# Mutating a minibinder against a putative Se/S carrier protein-like domain

The target is a putative Se/S carrier protein-like domain-containing protein from Eubacteriales.

Target sequence: MEYYYAGVEIRSHAFILERRLKDEGIKCEITYMPRELMTDLCNLGVRFQHENLRKAIDIIRHLGLPGCKLYKEVVTPDRLYYYDIHV

Starting binder sequence: QKKLKDLSFEEFEDEEEFLEFFFEKNRKVIKVFYKRHSSKGFGGLTEEELRRKLRHFLFGDPSELDDFHEEFDEDFLEAFKSYQ

This is the structural model for those sequences.
């Protein structure tokens, strides 16, 4: 199961994104960002599954939240990797 | 006319409007959280204090250090995730 994290610069923006994704029928959860993705400005983001990726990207682009960044979580036998997804 | 659809971003332009929306949208979790933290004898929260702390949680700089704010933020997020 592949997951994605959308990080934000302002905590309220995570709640805006989470609400909008849920309003569009996307299962997601607000959560702390993985430690290696945390910034000085924000430690919250929204996590969702790959099956919703294209729709989520469209929503993120439409909202235009400042500094919103999307990451793909890749699970390997050894560790978790995070890759930037251009939005 | 509308900016980008006039949805969540419009609601965010005014902090008070967003806070009222946030309270209404999350009424159940906020009520449960408030009951949990209003117990007497240990500095329970008044409704005014809860509103002030939620405002800081939503719009404050998370890098600003305050032991009480850090503890509230973590507790509230955990409650929020539990009652979704």
């Amino acid at each position: 199961m592949e997951y994605y994290y959308a990080g934000v610069e302002i905590r309220s923006h995570a709640f805006i994104l989470e609400r909008r994704l849920k309003d569009e029928g996307i299962k997601c959860e607000i959560t702390y960002m993985p430690r290696e993705l945390m910034t000085d400005l924000c430690n919250l983001g929204v996590r969702f599954q790959h099956e919703n990726l294209r729709k989520a990207i469209d929503i993120i682009r439409h909202l235009g939240l400042p500094g919103c960044k999307l990451y793909k979580e890749v699970v390997t036998p050894d560790r978790l990797y995070y890759y930037d997804i251009h939005v | 006319q509308k900016k980008l659809k006039d949805l969540s971003f419009e609601e965010f332009e005014d902090e008070e409007e967003f806070l009222e929306f946030f309270f209404e949208k999350n009424r159940k979790v906020i009520k449960v959280f408030y009951k949990r933290h209003s117990s007497k004898g240990f500095g329970g929260l008044t409704e005014e204090e809860l509103r002030r702390k939620l405002r800081h949680f939503l719009f404050g700089d998370p890098s600003e250090l305050d032991d009480f704010h850090e503890e509230f933020d973590e507790d509230f997020l955990e409650a929020f995730k539990s009652y979704q």

Every structure and binding outcome here is a computational prediction, with no experimental measurement behind it.

## Variant 1

Q: Do the mutations F12Y, F22I and K25E make a better or a worse binder?

A: A worse one, by prediction, so the parent sequence stays. In the parent, Phe22 in binder helix 2 rests against target Phe15, Lys25 grazes target Arg19, and Phe12 makes no lasting contact. The variant cannot be placed reliably. Losing an aromatic partner for Phe15 may matter, but the three effects cannot be separated.

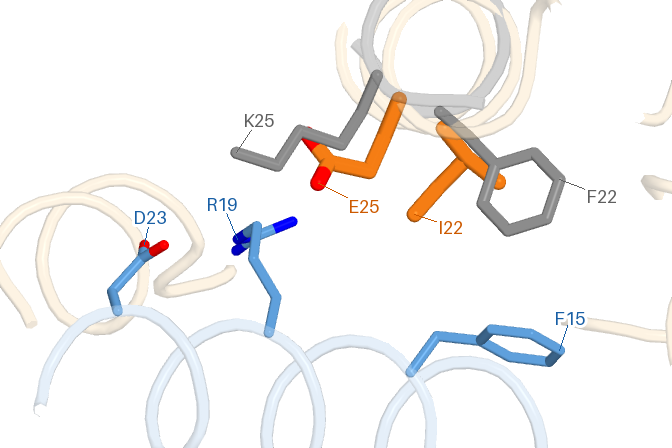
F22I and K25E overlaid on the parent's pose near target Phe15, Arg19 and Asp23, with old side chains gray, new ones orange and target residues blue. Throughout, dashed lines are the polar contacts of just the one model drawn; some don't hold up in repeat predictions, and the text doesn't count them.

## Variant 2

Q: How do L7W, F57H, L77Q and Q84G change binding?

A: They erode predicted binding and are dropped. Binder Phe57 lies against target Arg11 and Phe15, Leu77 covers target Ile30, Tyr32 and Leu44, and Gln84 hydrogen-bonds to target Glu18 and Lys22. Binder Leu7 is peripheral. No dependable pose emerges, perhaps because polar side chains replace two hydrophobic contacts.

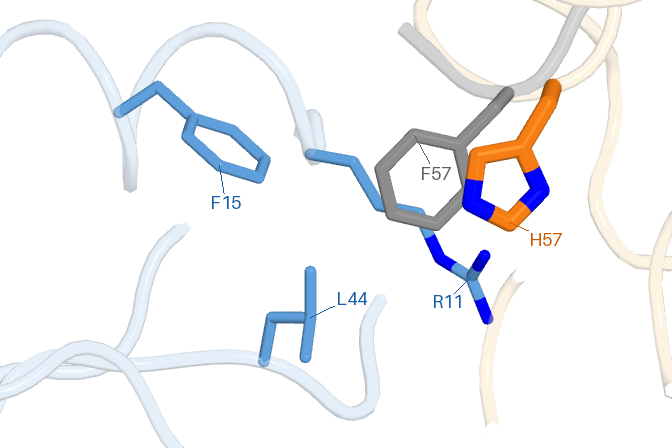
F57H overlaid on the parent's pose, beside target Arg11, Phe15 and Leu44.

## Variant 3

Q: Quick check on F9L, P62D and D73Q: gain, loss or wash?

A: A predicted gain, and this becomes the parent sequence. In a binder loop, Pro62 only skims the target. Asp62 forms a salt bridge with target Arg11, hydrogen-bonds to the backbone of Leu41 and Asn43, and nestles against Cys42. Binder Gly60 and Asp61 also engage, and Leu9 reaches target Leu65.

Binder position 73 gives up its own salt bridge to Arg11, so the charge pairing effectively moves into the loop. That newly anchored loop plausibly explains the gain.

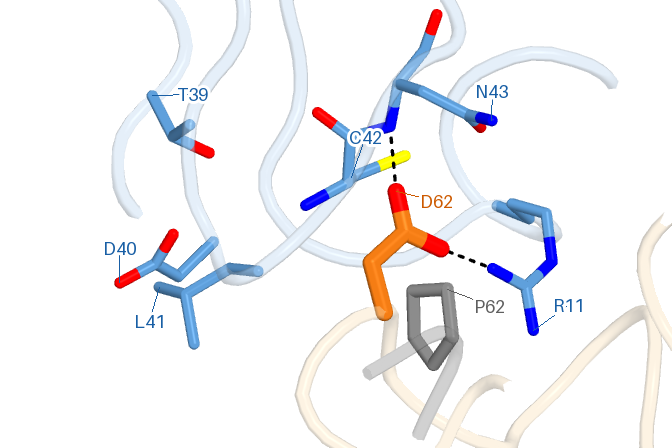
P62D beside target Arg11 and the stretch from Thr39 to Asn43.

## Variant 4

Q: Would you expect a better or a worse binder from D61P, F68E and F80H?

A: A better one, in the model, and all three carry forward. In binder helix 4, Phe80 contacts target Phe15, Glu18 and Ile30. His80 loses Ile30 but adds a hydrogen bond to Glu18, while binder Gln84 loses its bond to that residue. A ring with a polar group seems suited to this mixed surface. Binder Pro61 touches target Leu41 less than Asp61 does, and position 68 stays clear of the interface.

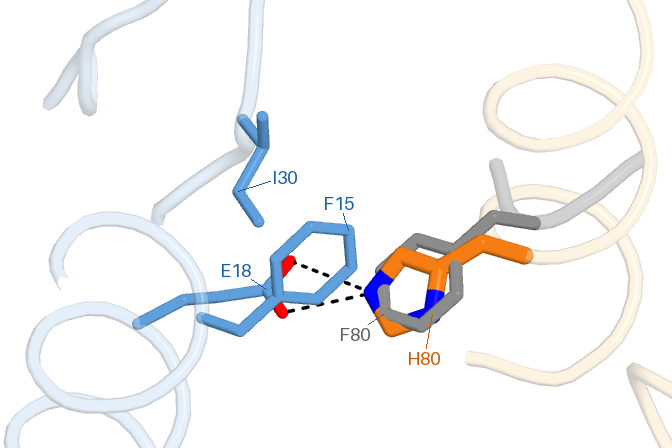
F80H beside target Phe15, Glu18 and Ile30.

## Variant 5

Q: What do F59I, L65I and Q73N do to binding?

A: They erode it sharply in the prediction, and the parent stands. By now, binder Gln73 hydrogen-bonds to target Tyr32 and Asn43 and lies against Leu44. Binder Phe59 contacts target Ser12, and binder Leu65 contacts target Arg11. The variant has no trustworthy pose. Asparagine keeps the amide but is one carbon shorter, so it may fall short of its partners.

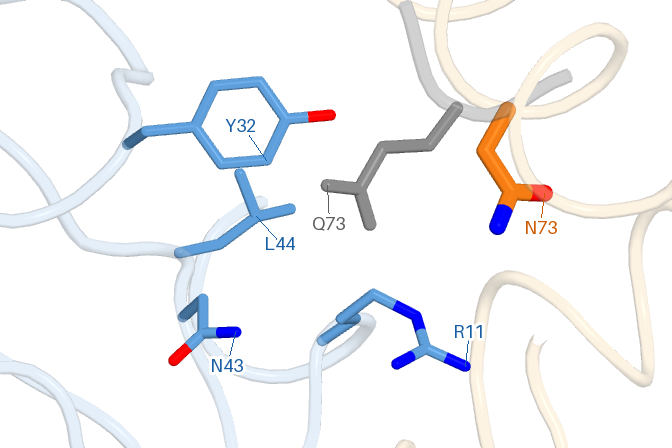
Q73N beside target Arg11, Tyr32, Asn43 and Leu44.

## Variant 6

Q: L9A, L65I and Q84M: gain, loss or wash?

A: A computed loss, so none is kept. Shrinking Leu9 in binder helix 1 removes its packing against target His13. Binder Ile65 only brushes target Arg11, and Met84 cannot reproduce the glutamine's hydrogen bond to target Lys22. Binder residues 62 and 63 also lose backbone bonds to target Asp40. Several modest losses probably add up.

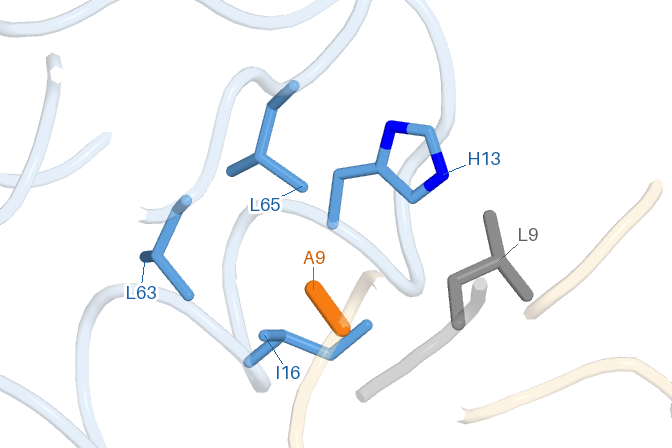
L9A beside target His13, Ile16, Leu63 and Leu65.

## Variant 7

Q: Is the binder better or worse with K25E, G60A and D75S?

A: Better, by prediction, and this is the new parent sequence. Binder Lys25 has no stable contact, whereas Glu25 forms a salt bridge with target Arg19. Binder Ala60 preserves the backbone hydrogen bond to target Arg11, Pro61 settles against target Leu41, and position 75 remains unengaged.

The charge reversal is an attractive explanation, though it is not isolated. K25E also appears in variant 1, which shows how much a mutation's company matters.

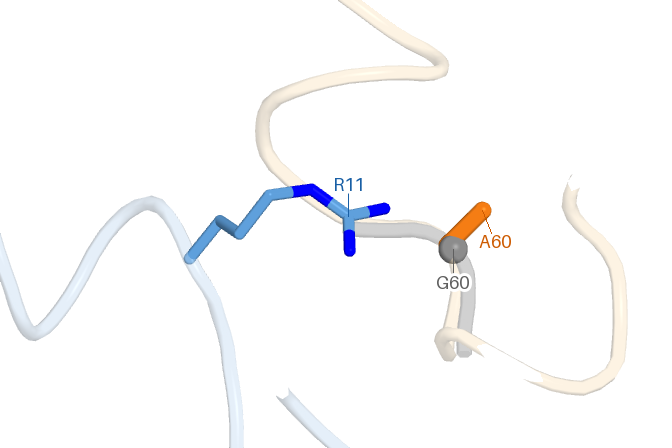
G60A beside target Arg11.

## Variant 8

Q: Briefly, how does binding respond to S8E, F21W, L65M and H80Y?

A: They boost modelled binding, and all four join the parent sequence. Binder Trp21 lies against target Arg19, which Phe21 no longer holds in the parent; a broad indole ring suits arginine's flat, charged end. Binder Tyr80 keeps the Phe15 contact and Glu18 hydrogen bond on the target, and adds packing against Glu18. Binder Met65 maintains contact with target Arg11, Glu8 makes no steady contact, and Phe76 leaves target Phe15. The larger rings are likely contributors.

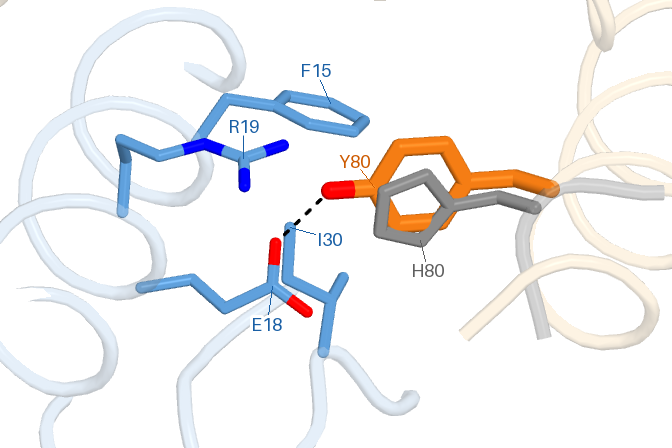
H80Y beside target Phe15, Glu18, Arg19 and Ile30.

## Variant 9

Q: Gain, loss or wash for F18T, F22Y and Q73T?

A: A large predicted loss, and the parent is unchanged. Binder Phe18 covers target Ser12 and Ile16, while Thr18 hardly reaches Ser12. Binder Thr73 forfeits the glutamine's hydrogen bonds to target Arg11, Tyr32 and Asn43. Binder Tyr22 still meets target Phe15, so the two shortened side chains are the likelier causes.

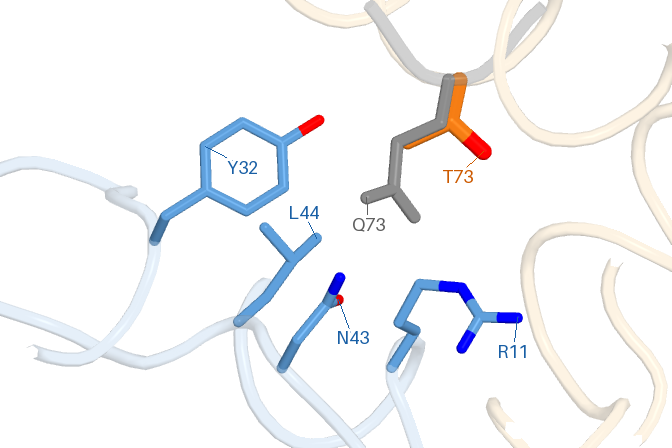
Q73T beside target Arg11, Tyr32, Asn43 and Leu44.

## Variant 10

Q: Do L58Y, D62I and L77W leave us with a better or a worse binder?

A: A far worse one, as computed, so they are discarded. No reliable pose is found. Isoleucine cannot supply binder Asp62's salt bridge to target Arg11. Bulky rings may also crowd the sites where binder Leu58 meets target Ser12 and Phe15, and where Leu77 meets target Tyr32 and Leu44.

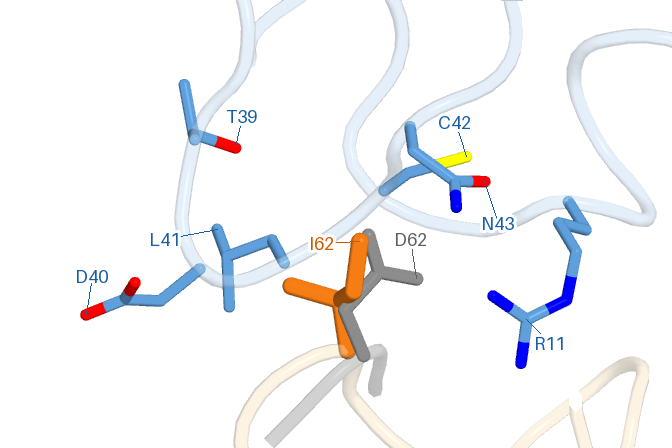
D62I overlaid on the parent's pose, near target Arg11 and Thr39 through Asn43.

## Variant 11

Q: How do F18M, L58S and D62Y affect binding?

A: They weaken it in the model and are not kept. Binder Tyr62 retains backbone bonds to target Asp40 and Leu41 but loses the Arg11 salt bridge and the bond to Asn43. Binder Ser58 gives up packing on target Ser12 and Phe15, and its backbone bond shifts from Ser12 to Arg11. Binder Met18 keeps target Ile16 and trades Ser12 for His13. The new contacts apparently fail to repay the lost ones.

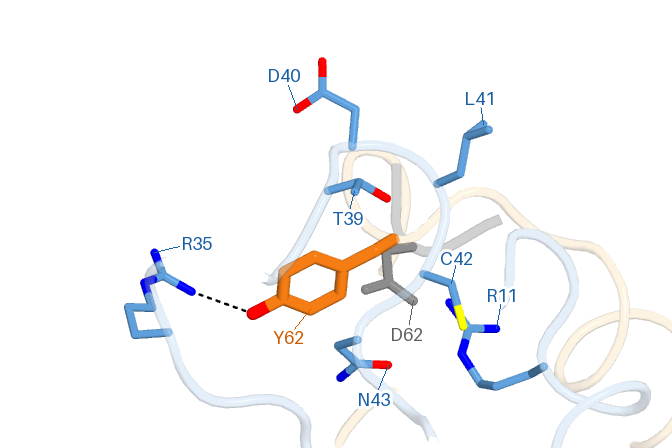
D62Y beside target Arg11, Arg35 and Thr39 through Asn43.

## Variant 12

Q: Where do F18Q, H56E, Q73L and K81N land: gain, loss or wash?

A: A heavy predicted loss, with no convincing pose, and the parent stays. Binder His56 and Lys81 only graze the target, so suspicion falls on the other two. Gln18 brings a polar group to target Ile16, while Leu73 has no side-chain group to hydrogen-bond with target Arg11, Tyr32 or Asn43.

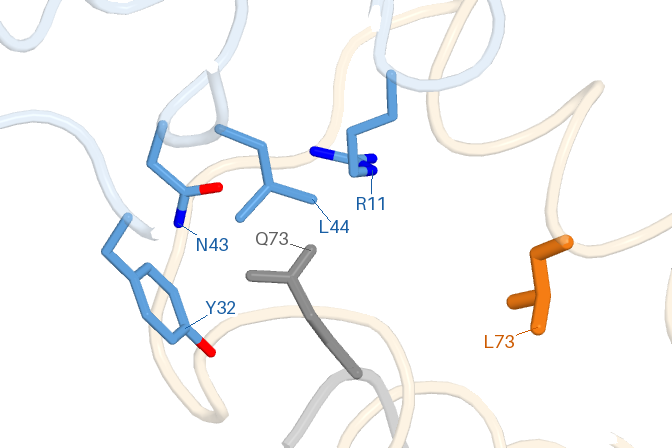
Q73L overlaid on the parent's pose, near target Arg11, Tyr32, Asn43 and Leu44.

## Variant 13

Q: Can you judge whether F18I, F22L and Y80R make a better or a worse binder?

A: Worse, by prediction, so they are set aside. Binder Arg80 forms a salt bridge with target Glu18, and both it and Leu22 still contact target Phe15. However, binder Ile18 loses target Ile16, and the loop at binder positions 61 and 62 loosens from target Asp40 and Leu41. An added salt bridge does not guarantee an improvement when three aromatic rings go with it.

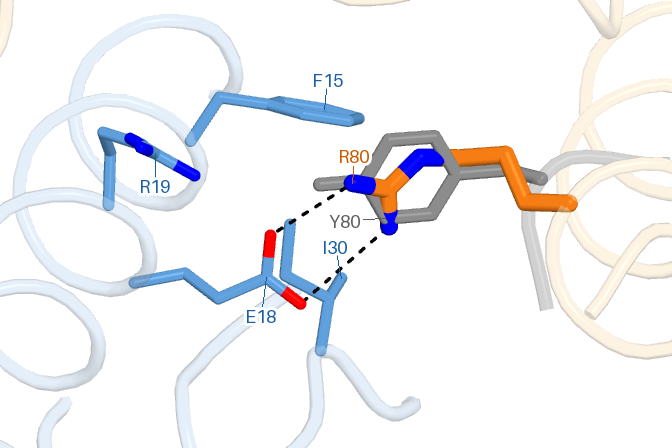
Y80R beside target Phe15, Glu18, Arg19 and Ile30.

## Variant 14

Q: What happens to binding with F57H, D62P, E74L and Q84S?

A: Predicted binding falls steeply, and the parent is retained. Binder Pro62, with neither a carboxylate nor a backbone NH, keeps only its contact with target Cys42. Binder His57 still touches target Arg11 but loses Phe15 and Leu44, and Ser84 no longer reaches target Lys22. Binder Leu74 gains packing on target Tyr32, which seems small compensation.

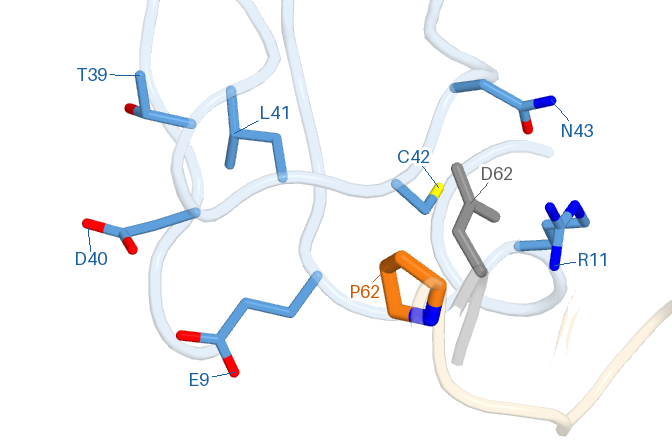
D62P beside target Glu9, Arg11 and Thr39 through Asn43.

## Variant 15

Q: A quick call on A60G, D62N and Q73E: gain, loss or wash?

A: A large computed loss, so none carries forward. The variant has no dependable pose. Gly60 restores a residue that earlier bonded to target Arg11 through its backbone. The other mutations roughly preserve shape but move a negative charge from binder position 62 to 73. This suggests that the acid's location matters, and that position 73 benefits from an amide able to donate hydrogen bonds.

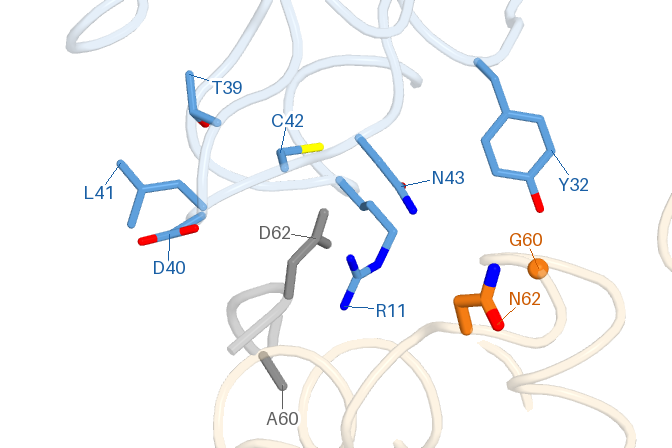
D62N and A60G overlaid on the parent's pose, near target Arg11, Tyr32 and Thr39 through Asn43.

## Variant 16

Q: Do F57Y, Q73I and E74A give a better or a worse binder?

A: A much worse one, in the model, and the parent stands. Binder Phe57 sits among target Arg11, Phe15 and Leu44, where an extra hydroxyl may not fit. Ile73 cannot make the glutamine's hydrogen bonds, while binder Glu74 only skims target Tyr32. Without a reliable pose, these explanations remain tentative.

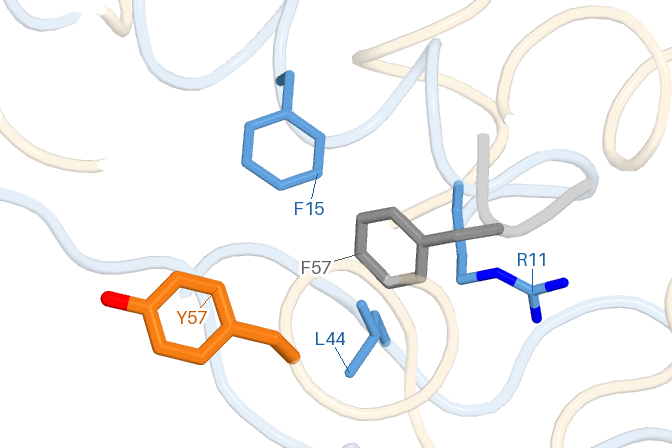
F57Y overlaid on the parent's pose, beside target Arg11, Phe15 and Leu44.

## Variant 17

Q: In short, how do L58Q, Q73R and L77I change binding?

A: They severely erode predicted binding and are dropped. The pose is again uncertain. Binder Gln58 makes the contact with target Phe15 polar, Arg73 would bring positive charge near target Arg11, and Ile77 changes the shape presented to target Tyr32 and Leu44. Any of these could contribute.

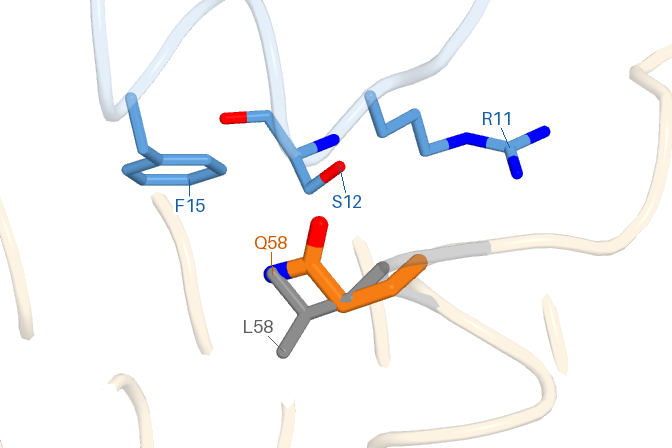
L58Q beside target Arg11, Ser12 and Phe15.

## What the predictions favor

The best design is variant 8, which builds on variants 3, 4 and 7. It is predicted to bind far better than the starting design, with a confidently modelled interface.

Final binder sequence: QKKLKDLELEEFEDEEEFLEWFFEENRKVIKVFYKRHSSKGFGGLTEEELRRKLRHFLFAPDSEMDDEHEEFQESFLEAYKSYQ

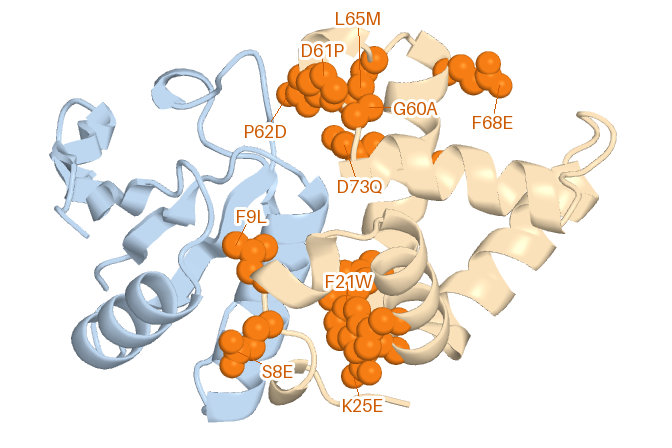
The final complex, with the target pale blue, the binder pale orange and side chains that differ from the start as orange spheres.

Since mutations always come in groups, preferences at single positions are inferences. The predictions favor surrounding target Arg11 with an aspartate at binder position 62, a glutamine at 73 and backbone hydrogen bonds from 57 and 60. Binder Asp62 also holds the target loop from Asp40 to Asn43, while Gln73 links Tyr32 and Asn43. Every variant that replaces either residue fares worse.

They also favor hydrophobic cover: binder Phe18 over target Ser12 and Ile16, Phe22, Phe57 and Leu58 around target Phe15, and Leu77 against target Tyr32 and Leu44. At the charged edge, binder Trp21 and Glu25 suit target Arg19, a hydrogen-bonding ring at 80 suits target Glu18, and Gln84 reaches target Lys22.

The changes to avoid are removing the charge at binder position 62, altering the length or chemistry of Gln73, and shrinking the hydrophobic contacts at 18, 57, 58 and 77 or making them polar.